# Design review: a minibinder for an Armatimonas phosphopantetheine-binding protein

The binder covered a helical face of a phosphopantetheine-binding protein from Armatimonas sp., where leucines lay among serines and glutamates, along with an adjoining loop. All structures and binding effects described here came from computational prediction, not from laboratory measurement.

Target sequence: MIERTIQEIIVERLELPVSPEEIGVDAPLFWDASQGGLGLDSLSSLELLAGLSERFGLPMEDVETQDFRSIQTLADYLRRHGIED

Starting binder: QAERERRERRRRERLERAIRFLSRAANARGNDPWRKIADMAEALLRRGNFDAVEEAIEDLVIWWFFGPGKGSPDSADELLERFEKRFLQ

Predicted structure:
Amino acid sequence: MIERTIQEIIVERLELPVSPEEIGVDAPLFWDASQGGLGLDSLSSLELLAGLSERFGLPMEDVETQDFRSIQTLADYLRRHGIED
Amino acid sequence: QAERERRERRRRERLERAIRFLSRAANARGNDPWRKIADMAEALLRRGNFDAVEEAIEDLVIWWFFGPGKGSPDSADELLERFEKRFLQ
């Protein structure tokens, strides 16, 4: 599943001490963990995008704010661009 | 010392990948100020000024996702001016 692949990349790139399935697919990427978010910073965000670009073979240069809110919206972006589960 | 060198190498590699992605995005969007800021970040990385590179990346990403619309105070031109002044110092 695309969402699981994104979860795995996040755990790897952010070096989180959790398993991928523990990350909520609706969790806001940029919100602080105390607010239920993932707390991505700018460098981690670019690492995530670069990792997704490499893994799925997409440039991802046109990602916009509405696409980069959560794992779910990233997965929807990938599906719109032809990526299948 | 060996551990410090490994941490520094990993930090440099992370920053290189980030700048490469930003440069591609700037070129694809035709955003001249972004491209110039990405070029300056690359030069700073070659000089080993990792803190300045991280700062440039932070501002570029903020403008990518929160740009001249709501929530961001700076335009790409303003960002470029700030980094040019900082880089010349």

The target's helical face included S42, L43, L46, E47, L49, A50 and S53, and its loop included P59 through E64. The binder met this surface with helices 1 and 3. Each mutant was made from the best binder so far, called the reference, and compared with it.

## Helix 1 and the target's helical face

R20A+G48D changed a helix 1 arginine and a loop glycine, neither in steady contact with the target. Judged against the reference, the mutant's predicted hold was neither firmer nor looser, and it was set aside. The new residues also stayed clear of the target, which probably explains the tie.

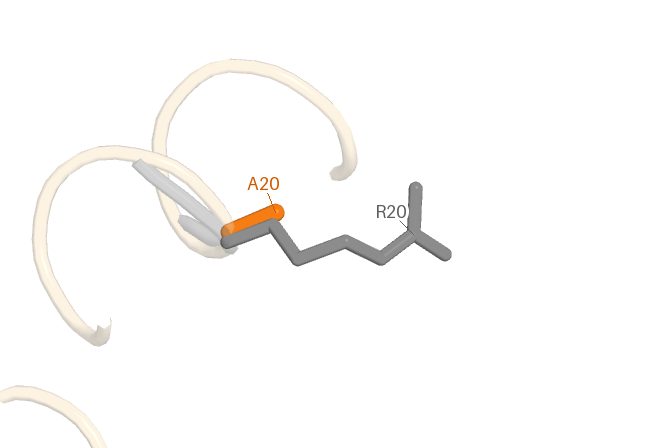
R20A is shown with the old side chain gray and the new one orange; target residues, blue in close-ups, are too distant to appear. Each close-up shows one of several predicted models, with close polar atoms joined by dashes; only those that persist from model to model count as bonds in the text.

F21Y+R24A+E58D altered a ring lying on target L46, L49, A50 and M60, an arginine paired with target E61, and a glutamate against target S42. By the model's reckoning, this was a weaker binder than the reference. Y21 hydrogen-bonded to the backbone of target P59 and M60, and D58 to target S42, but A24 lost the salt bridge. The new bonds may not have repaid that loss or the cost of burying a hydroxyl.

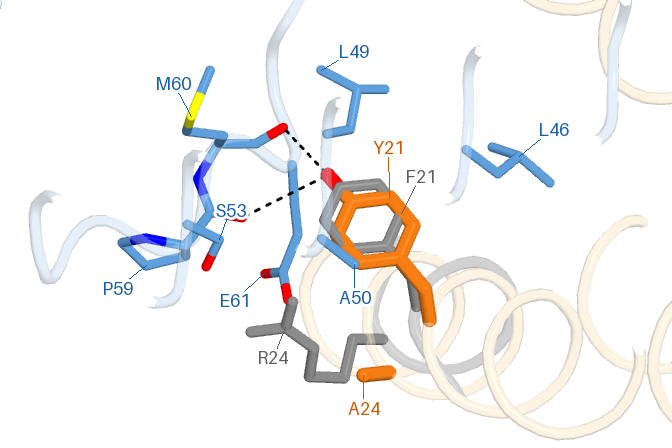
F21Y and R24A are shown with target L46, L49, A50, P59, M60 and E61.

L15F+F21W+E58D enlarged the leucine on target L43 and the same ring, and shortened the acid beside target S42. These mutations in the binder weakened predicted binding. The mutant could not be placed reliably, so crowding by the larger aromatics is only a possible explanation.

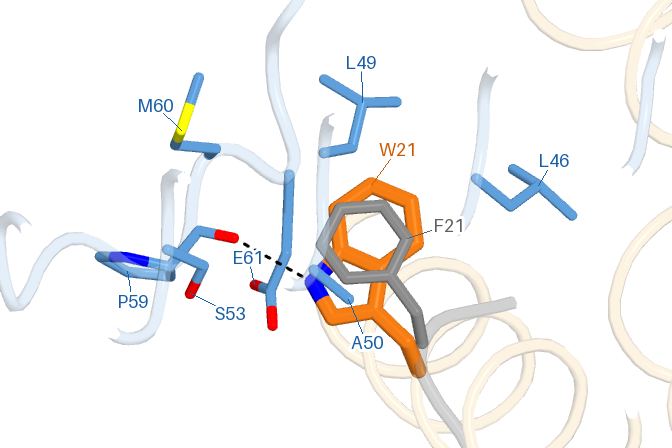
F21W is shown with target L46, L49, A50 and M60.

A18V+D59E enlarged an alanine resting on target L46 and lengthened a helix 3 acid that had no lasting target contact. The pair made modelled binding stronger and became the reference. V18 reached target E47 as well as L46, while E59 remained outside the interface. Binder R17 gained a salt bridge to target E47, and binder F21 and A28 met target S53 and P59, respectively. Valine plausibly filled spare room, though it was never tested alone.

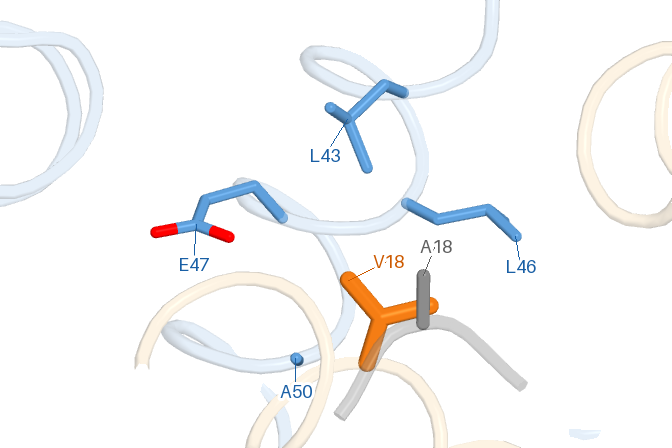
A18V is shown with target L43, L46, E47 and A50.

## The target loop and neighbouring hydrophobic contacts

R24K+R29K replaced two helix 1 arginines, the first now hydrogen-bonded to target S53 and the second to the backbone of target E61. The mutant kept its predicted affinity, and the reference stood. K29 preserved the backbone bond, whereas K24 only grazed target P59, suggesting that the bond to the serine mattered little.

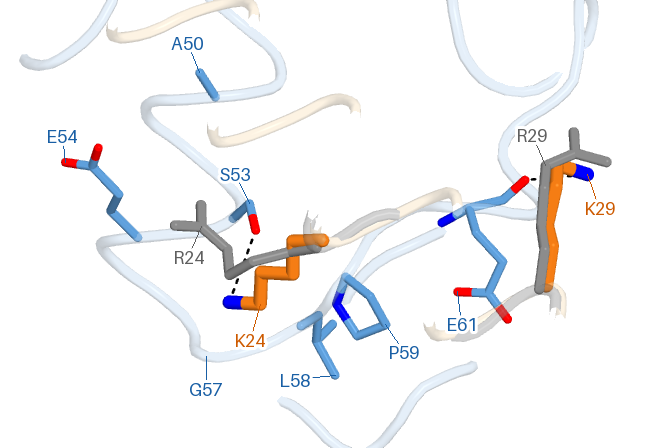
R24K and R29K are shown with target S53, P59 and E61.

L22Q+I57K+F65M changed three hydrophobic residues. L22 had touched target L46, I57 target L43 and L46, and F65 target V63, E64, T65 and F68. Its computed hold was far looser than the reference's. No dependable bound arrangement emerged. Placing an amide and a charge against leucines was probably costly, and losing the ring may have added to the damage.

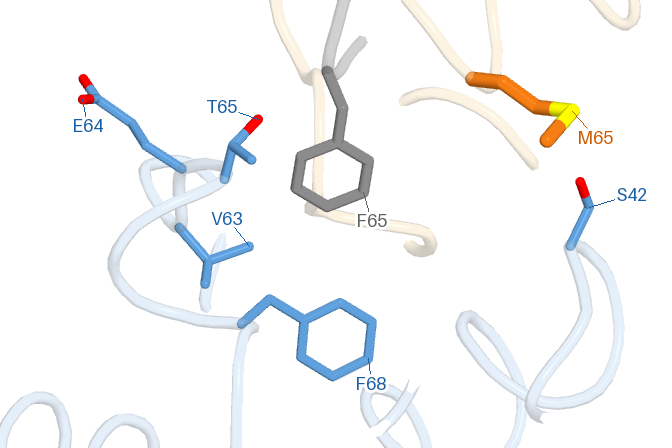
F65M is overlaid on the reference pose, with target V63, E64, T65 and F68.

R10K+R29Q+K70R exchanged the arginine bonded to target E61 and two basic residues without steady target partners. The model rated this mutant a weaker binder than the reference. Yet Q29 kept the backbone bond, K10 formed a salt bridge with target E15, and R70 bonded to the backbone of target E61 and V63. These contacts did not explain the decline, although removing a positive charge beside an acidic loop might have contributed.

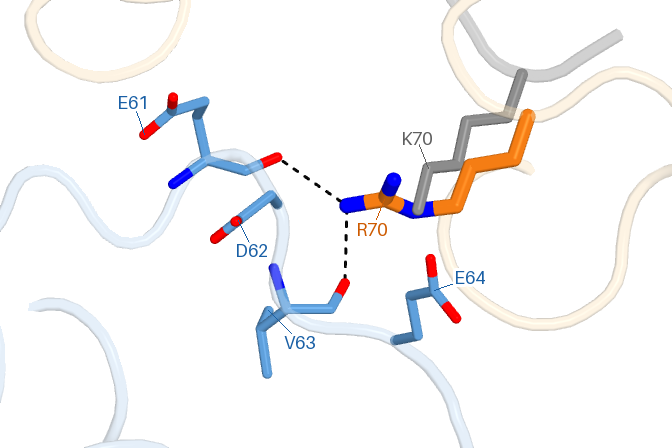
K70R is shown with target E61, D62, V63 and E64.

L15F+F21Y+V61I added bulk to the leucine on target L43, the ring on target L49, A50, S53 and M60, and the valine on target S42 and L46. Together they greatly weakened predicted binding. The model gave no trustworthy complex to inspect, but the combined enlargements may have overfilled a close fit.

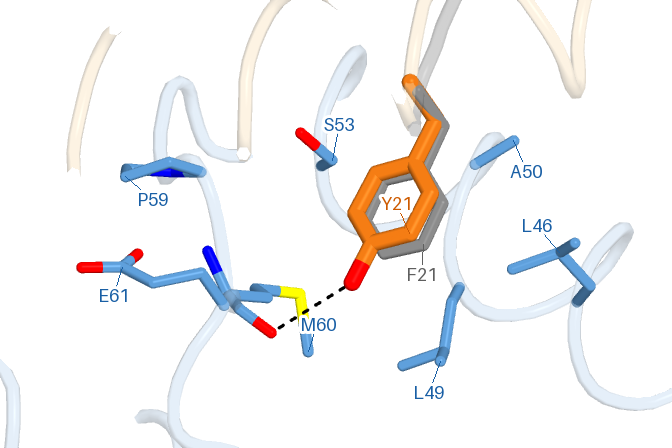
F21Y is shown with target L49, A50, S53 and M60.

L15V+R24E shortened the leucine against target L43 and reversed the charge of the residue bonded to target S53. This made modelled binding much weaker. The binder's position was left uncertain. Poorer packing and repulsion from the acidic target surface were both plausible causes.

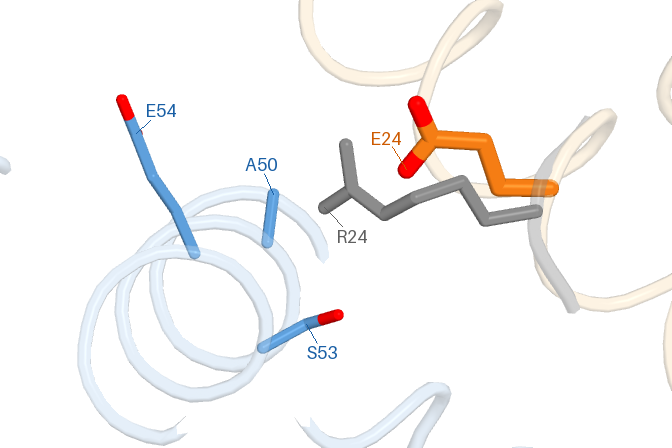
R24E is shown with target A50, S53 and E54.

R20V+A28R+R29I changed an arginine brushing target E54, an alanine on target P59 and E61, and the arginine bonded to that glutamate's backbone. The mutant lost much of its predicted affinity. Its contacts could not be read with confidence, but isoleucine has neither a charge nor a side-chain hydrogen-bond donor, so it may have released the loop.

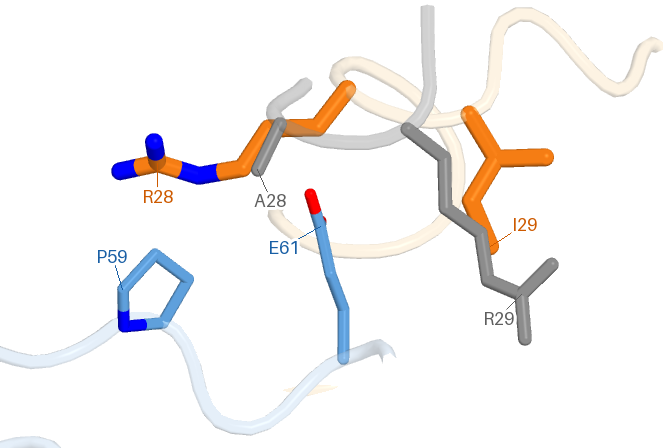
A28R and R29I are shown with target P59 and E61.

F21R+R24K+F65W replaced the ring over target L49 and A50, the arginine at target S53, and the ring beside target V63 and F68. Against the reference, its predicted grip was far looser. The model settled on no reliable placement. Since R24K had been tolerated earlier, suspicion fell on the charge introduced at a hydrophobic site, the bulkier tryptophan, or both.

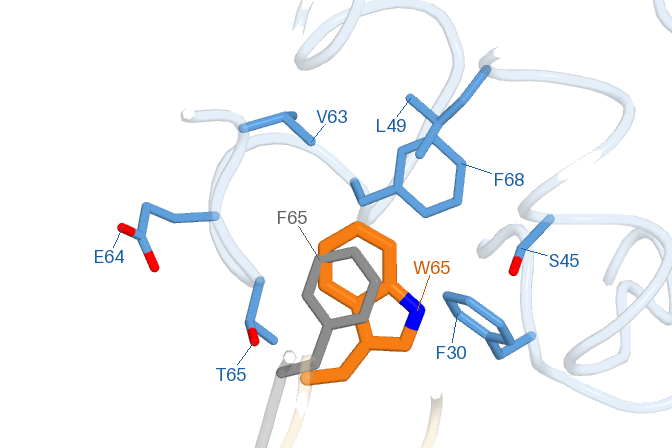
F65W is shown with target F30, L49, V63, T65 and F68.

## The rim of the interface

A28R+A41M changed the alanine on target P59 and E61 and a helix 2 alanine with no regular target contact. By the model's estimate, it bound more strongly than the reference, which it replaced. R28 lay against target P59, M41 stayed off the target, and binder W64 lost its packing against target V63. The contacts offered no clear explanation, though methionine might have improved the binder's own packing.

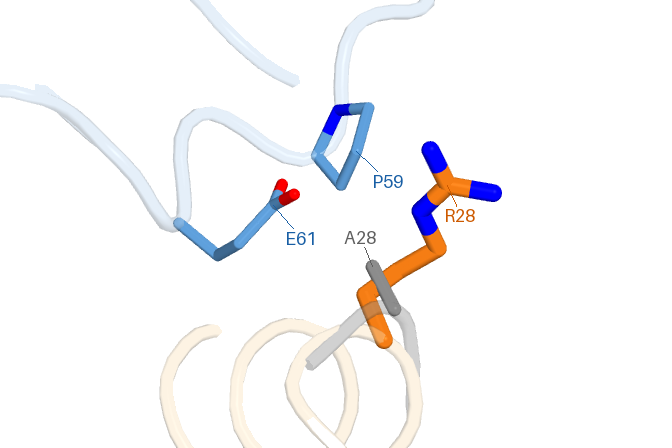
A28R is shown with target P59 and E61.

E54F+W64K replaced a glutamate that skimmed target L43 and a tryptophan that covered target L46 and L49 while bonding to the backbone of target V63. These helix 3 mutations left predicted binding about as it was and were not kept. F54 settled on target L43, K64 bonded to the backbone of target E61, and binder R10 and R14 gained polar contacts. Those gains may have offset the loss of the tryptophan.

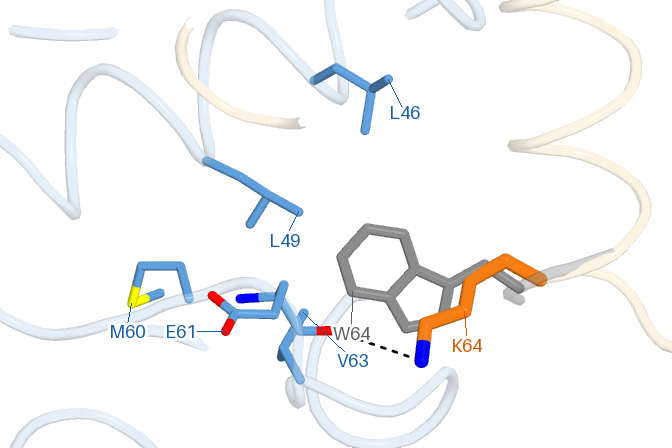
W64K is shown with target L46, L49, E61 and V63.

R28A+A43S+E58D reverted the arginine on target P59, changed a helix 2 alanine outside the interface, and shortened the glutamate on target S42. The combination made computed binding stronger and became the reference. A28 again touched target P59 and E61, D58 added a hydrogen bond to target S42, and binder S43 made no steady target contact.

The shorter acid may have suited the target serine, but E58D had also appeared in two unsuccessful mutants, so any benefit could be outweighed. The reversion suggested that R28 had not been essential to the preceding gain.

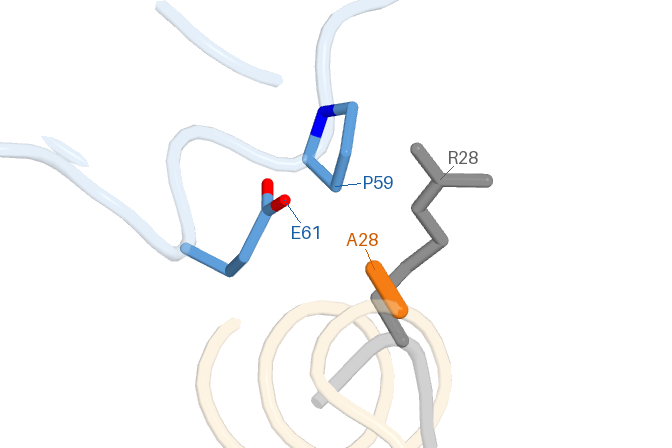
R28A is shown with target P59 and E61.

## The patch around target L46

R17I+V61Q removed an arginine that paired with target E47 while lying near the like-charged target R13, and put an amide in place of the valine on target S42 and L46. Compared with the reference, the modelled hold was far looser. I17 scarcely reached the target, and both Q61 and binder L22 lost touch with target L46. Losing the salt bridge and hydrophobic cover probably outweighed any relief from repulsion.

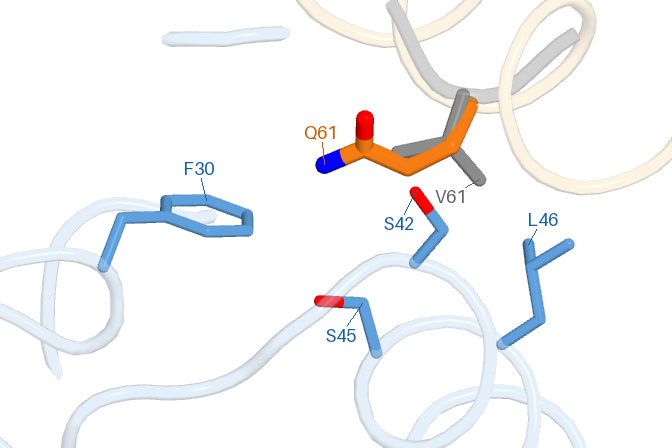
V61Q is shown with target F30, S42, S45 and L46.

R14H+R29I+I57V changed the arginine that lay on target L43 and paired with target E47, the arginine bonded to target E61, and the isoleucine on target S42, L43 and L46. The model reckoned it a much weaker binder. H14 made a hydrogen bond in place of the salt bridge, I29 lost the backbone bond, and neither H14 nor V57 packed against target L43. These losses likely added up.

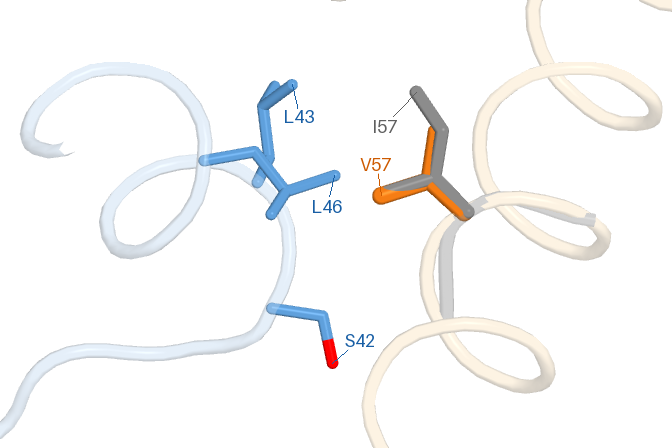
I57V is shown with target S42, L43 and L46.

V18N+F21Y added polarity at the valine on target L46 and E47 and the ring on target L49, A50 and S53. The pair sharply weakened predicted binding. Y21 again bonded to the backbone of target P59 and M60, but N18 retained only target L46. Binder L15 came away from target L43, and binder V61 and W64 from target L46. Polar groups here seemed to unsettle packing on both helices.

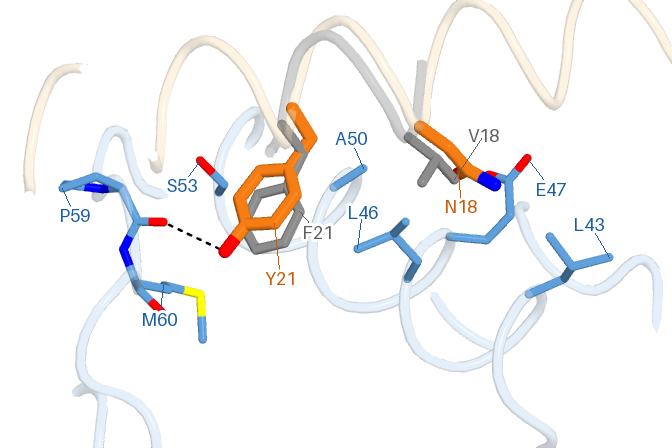
V18N and F21Y are shown with target L46, E47, A50, P59 and M60.

R24T+V61I shortened the arginine then bonded to target S53 and G57, and enlarged the valine on target S42 and L46. The mutant roughly kept its expected affinity and was not adopted. T24 merely brushed target P59, while I61 held the valine's contacts. Binder F21 gained packing on target L46 and M60, perhaps compensating as binder W64 left target L46 and binder R17 lost its salt bridge.

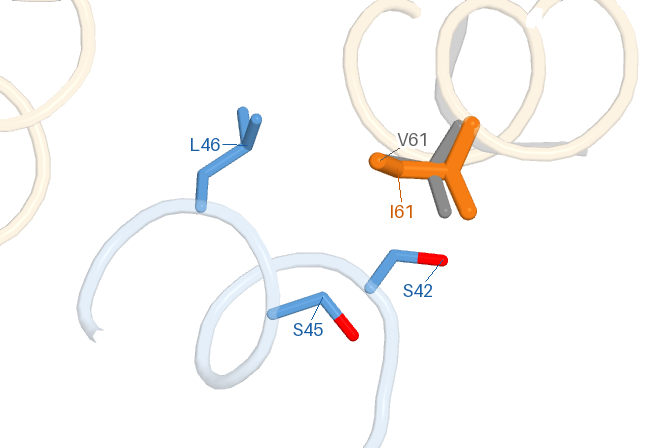
V61I is shown with target S42, S45 and L46.

## The whole interface

The best design carried A18V+A41M+A43S+E58D+D59E. It was predicted to bind far better than the starting binder, with a confidently modelled interface.

Final binder: QAERERRERRRRERLERVIRFLSRAANARGNDPWRKIADMMESLLRRGNFDAVEEAIDELVIWWFFGPGKGSPDSADELLERFEKRFLQ

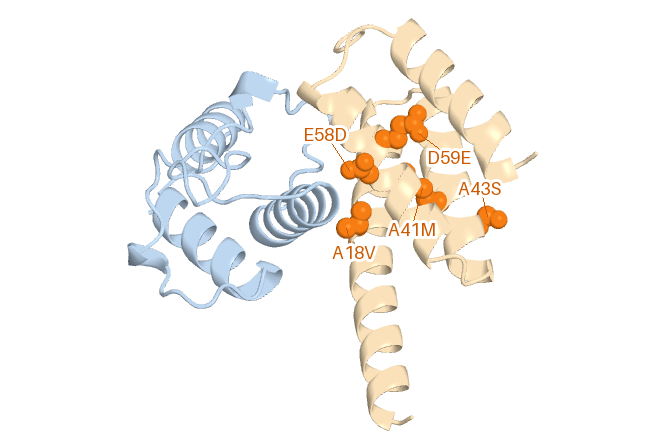
The final complex is shown with the target pale blue, the binder pale orange, and side chains that differ from the start as orange spheres.

The predictions favored close hydrophobic cover of target L43 and L46 by binder L15, V18, L22, I57 and V61, with isoleucine also tolerated at position 61. They favored phenylalanine at binder position 21, over target L49 and A50, and at position 65, beside target V63 and F68. Binder W64 could be replaced, at least alongside E54F.

Around that centre, the favored binder had R14 and R17 paired with target E47, D58 bonded to target S42, and arginine or lysine at position 29 for the backbone of target E61. Alanine sufficed at binder position 28, and position 24 accepted lysine or threonine.

Because mutations always came in groups, the cautions are inferences. The predictions argued against polar side chains at binder positions 18, 22, 57 and 61, resizing L15, replacing F21 or F65, an acid at position 24, and a neutral residue at position 29. They favored preserving the hydrophobic fit ahead of adding hydrogen bonds.